Editing a minibinder against a phage integrase domain

The target is the N-terminal SAM-like domain of a phage integrase from Actinomycetes.

Target sequence: MPLLDLDQLTADVSHIWAGFLRDWDRSLRSANYPETTRYNYLLAAVQLARYLAEHSPDPDADAAAEDPTEVTKAHVESFQAWMIETRSASTALNKHKGLQQFFK

Starting binder: DDDDDDDEEEEEFKKLLKELSKRFFKRFWEALAQYRERAAERAKKNGDGEESVEQKYLRVMFLFSFLPQYQAFFERLLKEASD

This is the structural model for those sequences.
Amino acid sequence: MPLLDLDQLTADVSHIWAGFLRDWDRSLRSANYPETTRYNYLLAAVQLARYLAEHSPDPDADAAAEDPTEVTKAHVESFQAWMIETRSASTALNKHKGLQQFFK
Amino acid sequence: DDDDDDDEEEEEFKKLLKELSKRFFKRFWEALAQYRERAAERAKKNGDGEESVEQKYLRVMFLFSFLPQYQAFFERLLKEASD
């Protein structure tokens, strides 16, 4: 199973996003980028698209979830803030679980 | 009791992450603004005053090329916090 499978990676994003990511992958292949680098670029973009569709409170997020050319600085900053809140909480929870087991 | 200290430590860590993220992205936002100015100038030369589909896609590719760099930076900060 290949590391980068565009059909699988873009299965839950809009057709416009999927077309953009396929064109971008073609451009990256033409520039001789290795598969792991292309995967990282495309995955990061897909994660942003999922955030915009599912979690963003911004009023224009639906348009940006449909069309990547509608993504703004505010959308990216909102995604960054969301990652900090969710990933930091997960890290803190793991720390608490470790301490709880230690004191048992 | 130890839970209260961990909550304060988490809040300070989140503030630090937010500040470092702002510093990390400051130059990228400046570069994006310059890129958008150049794209707007090309649209004027074309005489339609609107970005072409190719110009829009190049702008988006430029913006999204920063995302994996941030994710690597962010993952490293989380690893240091876990240690």

All structures and binding effects here are computed, and only experiments could confirm them.

Trial 1. What does Lys18Leu do to the starting binder?

Prediction: It greatly impairs binding. Lys18, in the binder's first helix, lies against target Ile84 and forms a salt bridge with Glu85. Leucine cannot pair with that charge, which may be why the variant finds no reliable placement.

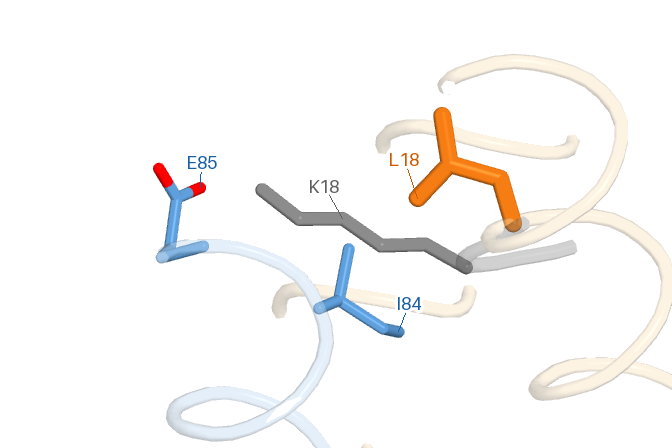
Lys18Leu laid onto the earlier pose near target Ile84 and Glu85, with the old side chain gray, the new one orange and target residues blue. Throughout, dashed lines are the polar contacts of just the one model drawn; a bond that most other predictions lack is treated as absent in the text.

Trial 2. How does Lys26Asp + Lys79Ala fare?

Prediction: Binding stays about the same. Neither binder position holds a lasting contact with the target, before or after. The starting design remains the running best.

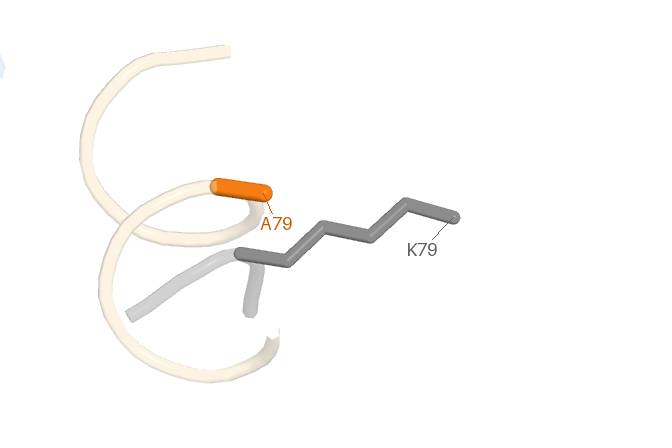
Lys79Ala, with no target residue near enough to draw.

Trial 3. What follows from Ser65Gly, in the binder's second helix?

Prediction: Binding is sharply diminished, and the model cannot settle on a complex. Ser65 only grazes target Trp24 and Tyr41, so lost contacts explain little. Glycine might loosen the helix in this design.

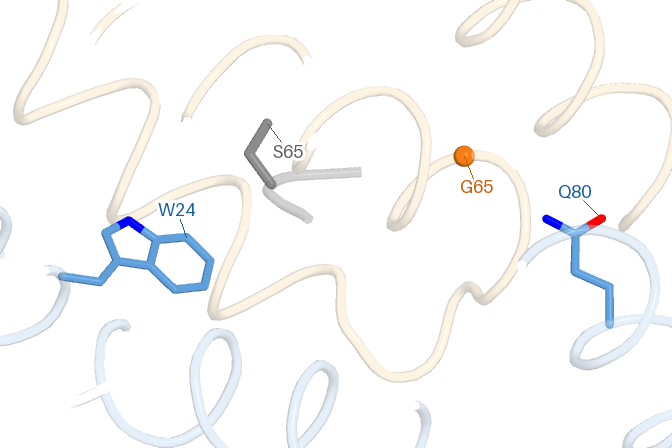
Ser65Gly laid onto the earlier pose, with target Trp24 and Gln80.

Trial 4. What about Tyr57Leu + Phe64Val?

Prediction: The pair severely impairs binding, leaving no dependable pose. Binder Tyr57 rests on target Phe20 and Thr69, while Phe64 fills a hydrophobic pocket lined by Trp17, Phe20, Trp24, Ala45, Leu48, Pro68 and Val71. Valine probably underfills that pocket, though neither edit is tested alone.

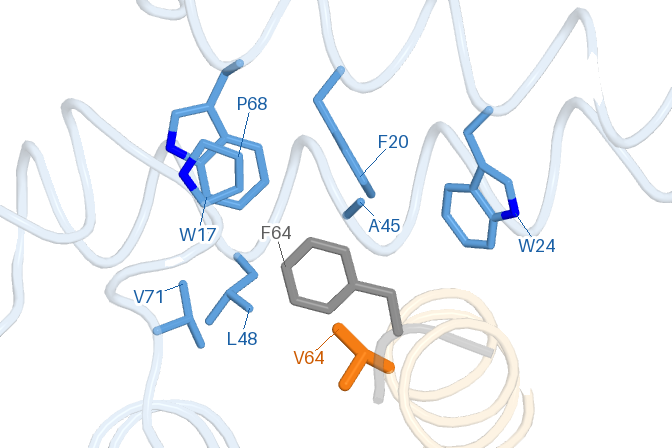
Phe64Val laid onto the earlier pose, among target residues including Trp17, Phe20, Trp24 and Leu48.

Trial 5. How does the binder respond to Pro68Ala?

Prediction: Binding improves. The binder's proline touches target Asn40 and Tyr41, and alanine keeps only Tyr41. Nearby, binder Leu63 moves from target Val76 to Val71, and Phe64 trades Leu48 and Val71 for Leu21. Alanine restores a backbone hydrogen-bond donor, which may let the second helix sit better. The edit joins the running best.

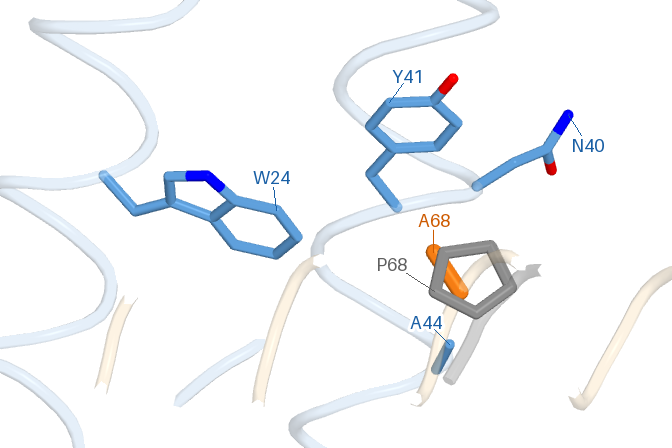
Pro68Ala with target Trp24, Asn40, Tyr41 and Ala44.

Trial 6. What does Glu11His + Ala68Ile do?

Prediction: It diminishes binding. Binder position 11 has no stable contact either way. Ile68 reaches target Trp24 as well as Tyr41, but binder Met61 loses target Phe20 and Phe64 loses target Pro68. Despite new contacts along the first helix, the branched side chain may crowd its neighbors. His11 could also contribute.

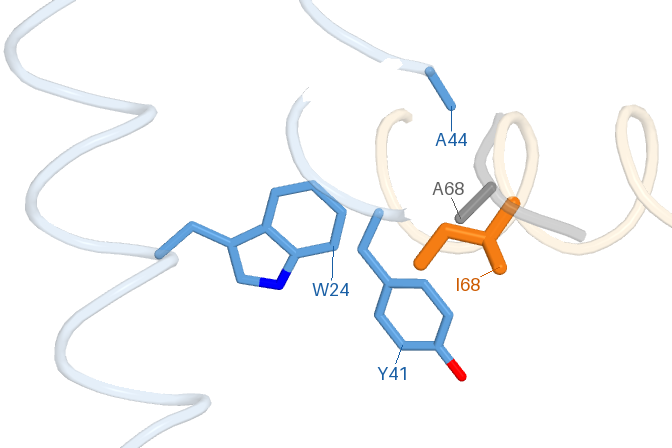
Ala68Ile with target Trp24, Tyr41 and Ala44.

Trial 7. How does Phe74Ala + Ala81Gly compare?

Prediction: These edits impair binding. Binder Phe74 covers target Met83, Ile84 and Arg87, whereas alanine merely brushes Arg87. Position 81 hardly reaches target Lys95 in either form, and binder Lys56 loses target Thr69. Lost hydrophobic cover is the likelier cause, though glycine may also weaken the helix.

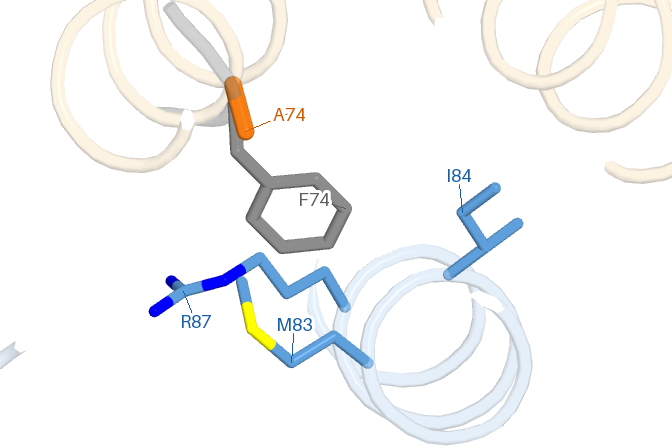
Phe74Ala with target Met83, Ile84 and Arg87.

Trial 8. What happens with Phe25Leu + Tyr57Arg?

Prediction: Together they boost binding. Binder Phe25 touches target Val76 and Gln80, and leucine adds Lys73 and Glu77. Arg57 keeps the tyrosine's contact with target Phe20 and replaces a hydrogen bond to the Asp23 backbone with a salt bridge to its side chain. Closer fit, charge pairing or both could be responsible. Both edits are carried forward.

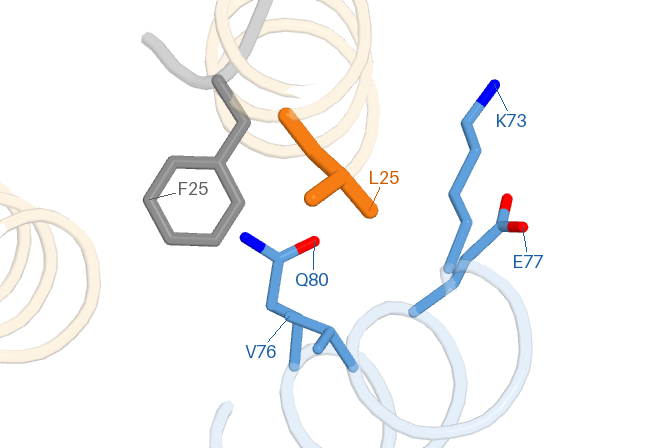
Phe25Leu with target Lys73, Val76, Glu77 and Gln80.

Trial 9. What is the effect of Lys56Gly?

Prediction: Binding is greatly diminished. Binder Lys56 leans on target Thr69, which glycine scarcely reaches, and binder Phe64 also loses target Pro68. The lysine probably supports this edge of the interface, both through contact and by favoring a helix.

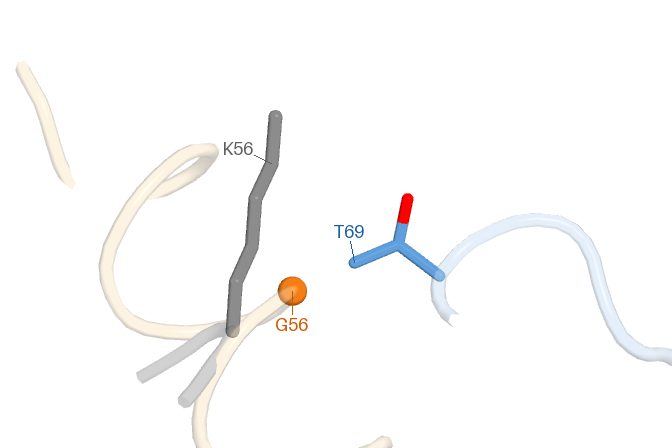
Lys56Gly with target Thr69.

Trial 10. Where does Ser21Thr + Lys79Ala lead?

Prediction: It impairs binding. Thr21 keeps the serine's contact with target Gln80 and adds Ile84, but binder Lys14 loses Ile84, and Leu25 loses target Lys73 and Val76. Position 79 still has no lasting partner. Threonine's extra methyl may displace the first helix, although the edit is not isolated.

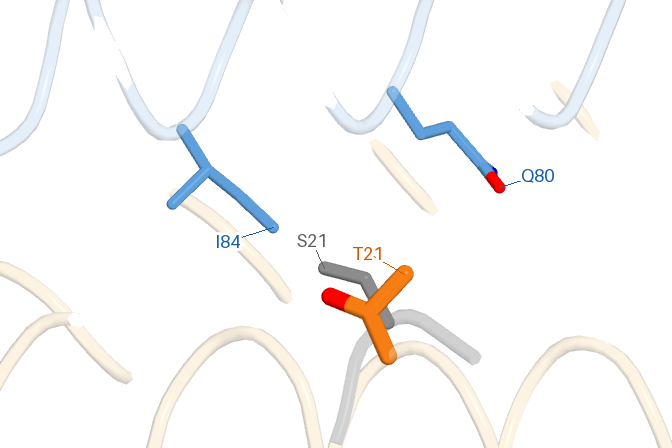
Ser21Thr with target Gln80 and Ile84.

Trial 11. What comes of Ser65Gln + Ser82Ile?

Prediction: The combination diminishes binding. Binder position 65 still only skims target Trp24, while Ile82 gains a contact with target Thr91 that serine lacked. These contacts do not explain the decline.

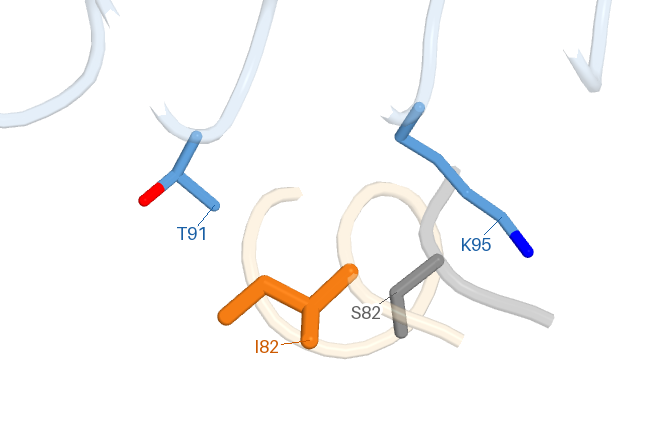
Ser82Ile with target Thr91 and Lys95.

Trial 12. How does Glu75Asp + Asp83Gln perform?

Prediction: Binding is essentially unchanged. The shorter Asp75 preserves the binder's salt bridge to target Arg87, suggesting that either acid serves. The binder's terminal residue has no persistent contact in either form. Neither edit is kept.

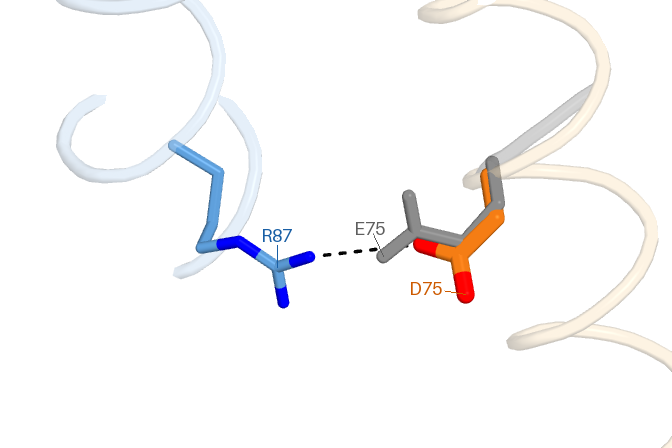
Glu75Asp with target Arg87.

Trial 13. What does Lys26Asp + Arg42Glu bring?

Prediction: Binding is boosted. Unlike the lysine, binder Asp26 forms a salt bridge with target Lys73, though it also lies near the like-charged Glu77. Binder Ser21 gains a backbone hydrogen bond to target Gln80, and position 42 has no lasting contact before or after. Asp26 made no such bridge in trial 2, so its role may depend on the intervening edits or on Glu42. Both edits enter the running best.

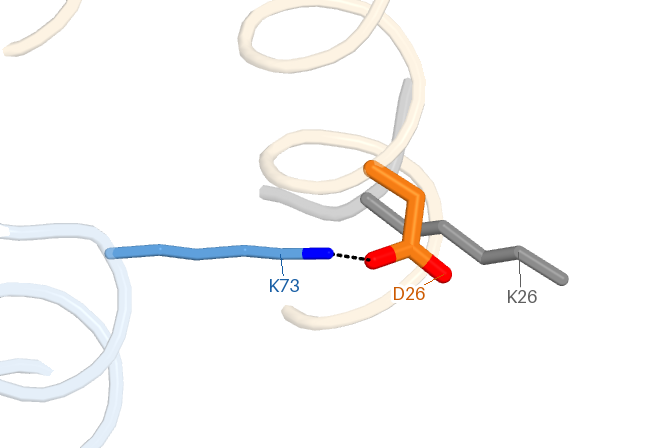
Lys26Asp with target Lys73.

Trial 14. What about Gln71Ser + Glu75Asp?

Prediction: Binding changes little. Binder Ser71 gives up most of the glutamine's contact with target Ala44, and Asp75 again pairs with target Arg87. Binder Glu9 loses its salt bridge to target Lys95. These changes appear tolerable, but the running best stands.

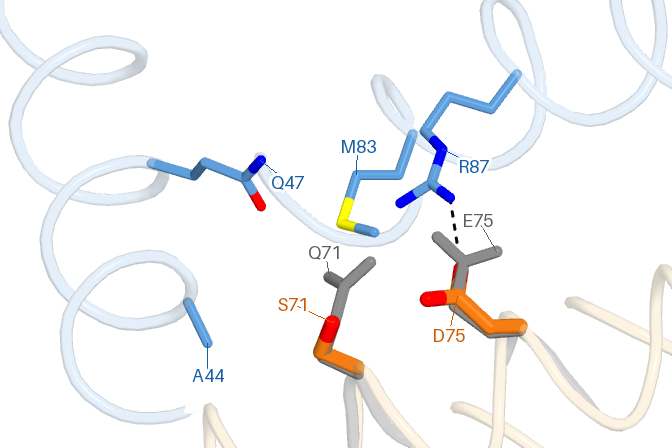
Gln71Ser + Glu75Asp with target Ala44, Gln47, Met83 and Arg87.

Trial 15. How does Leu17Ile + Phe64Tyr fare?

Prediction: It strongly impairs binding. Binder Ile17 touches target Ile84 as leucine did. Tyr64 stays in the pocket, exchanging target Leu21 for Leu48, while binder Glu9 and Ser21 lose contacts with target Lys95 and Gln80, respectively. Burying a hydroxyl among hydrophobic residues is a plausible cost, but isoleucine, less suited to helices, may share the blame.

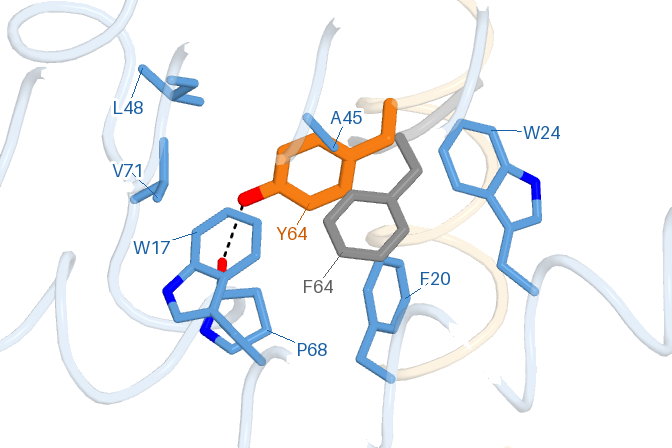
Phe64Tyr among target residues including Trp17, Phe20, Trp24 and Leu48.

Trial 16. What does Ser65Gly do to the current running best?

Prediction: Binding holds about level, and the edit is not kept. Serine and glycine alike make only glancing contact with target Trp24. The same edit was very damaging in trial 3, so its effect depends on the surrounding sequence. Perhaps the helix tolerates glycine once the binder's nearby Pro68 is gone.

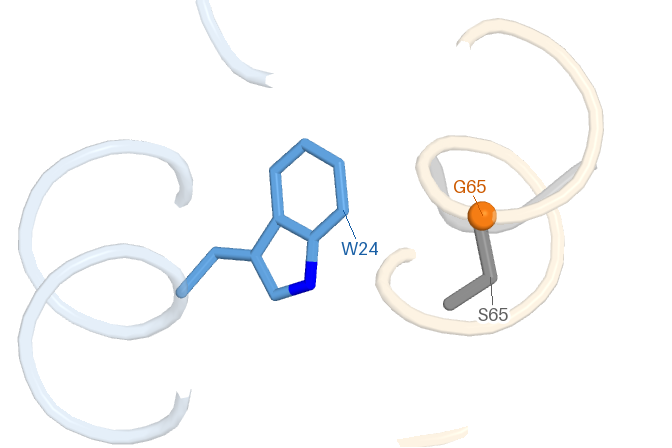
Ser65Gly with target Trp24.

The best design overall comes from trial 13. It carries Phe25Leu + Lys26Asp + Arg42Glu + Tyr57Arg + Pro68Ala and is predicted to bind far better than the start, with a confidently modelled interface.

Final binder: DDDDDDDEEEEEFKKLLKELSKRFLDRFWEALAQYRERAAEEAKKNGDGEESVEQKRLRVMFLFSFLAQYQAFFERLLKEASD

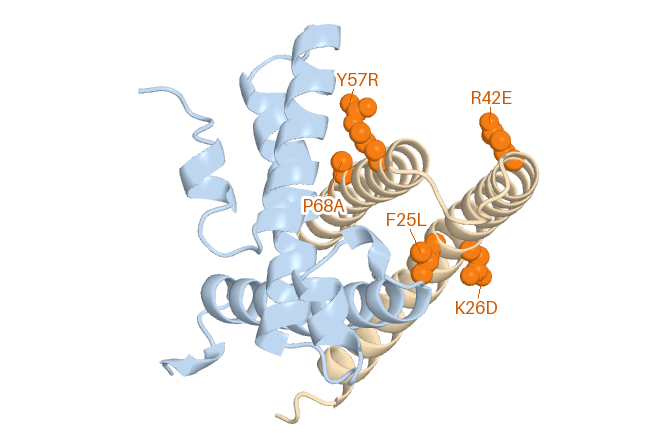
The final complex, with the target pale blue, the binder pale orange and side chains that differ from the start as orange spheres.

The predictions favor a hydrophobic center on the binder's second helix. Phe64 fills the target pocket around Trp17, Phe20, Leu21 and Trp24, flanked by binder Val60, Met61 and Leu67, while Phe74 covers target Met83, Ile84 and Arg87. Alanine suits binder position 68, against target Tyr41, and Lys56 supports the edge at target Thr69. On the first helix, the favored design has a small Ser21 beside target Gln80 and Leu25 against target Val76 and Glu77.

Around this center, the predictions favor complementary charges: binder Lys18 for target Glu85, Arg57 for Asp23, Asp26 for Lys73, and either acid at 75 for Arg87. They argue against leucine at binder position 18, glycine at 56 and proline at 68. With less certainty, since these edits came in pairs, they also discourage shrinking Phe64 or Phe74, adding a hydroxyl at 64, and placing branched side chains at 21 or 68.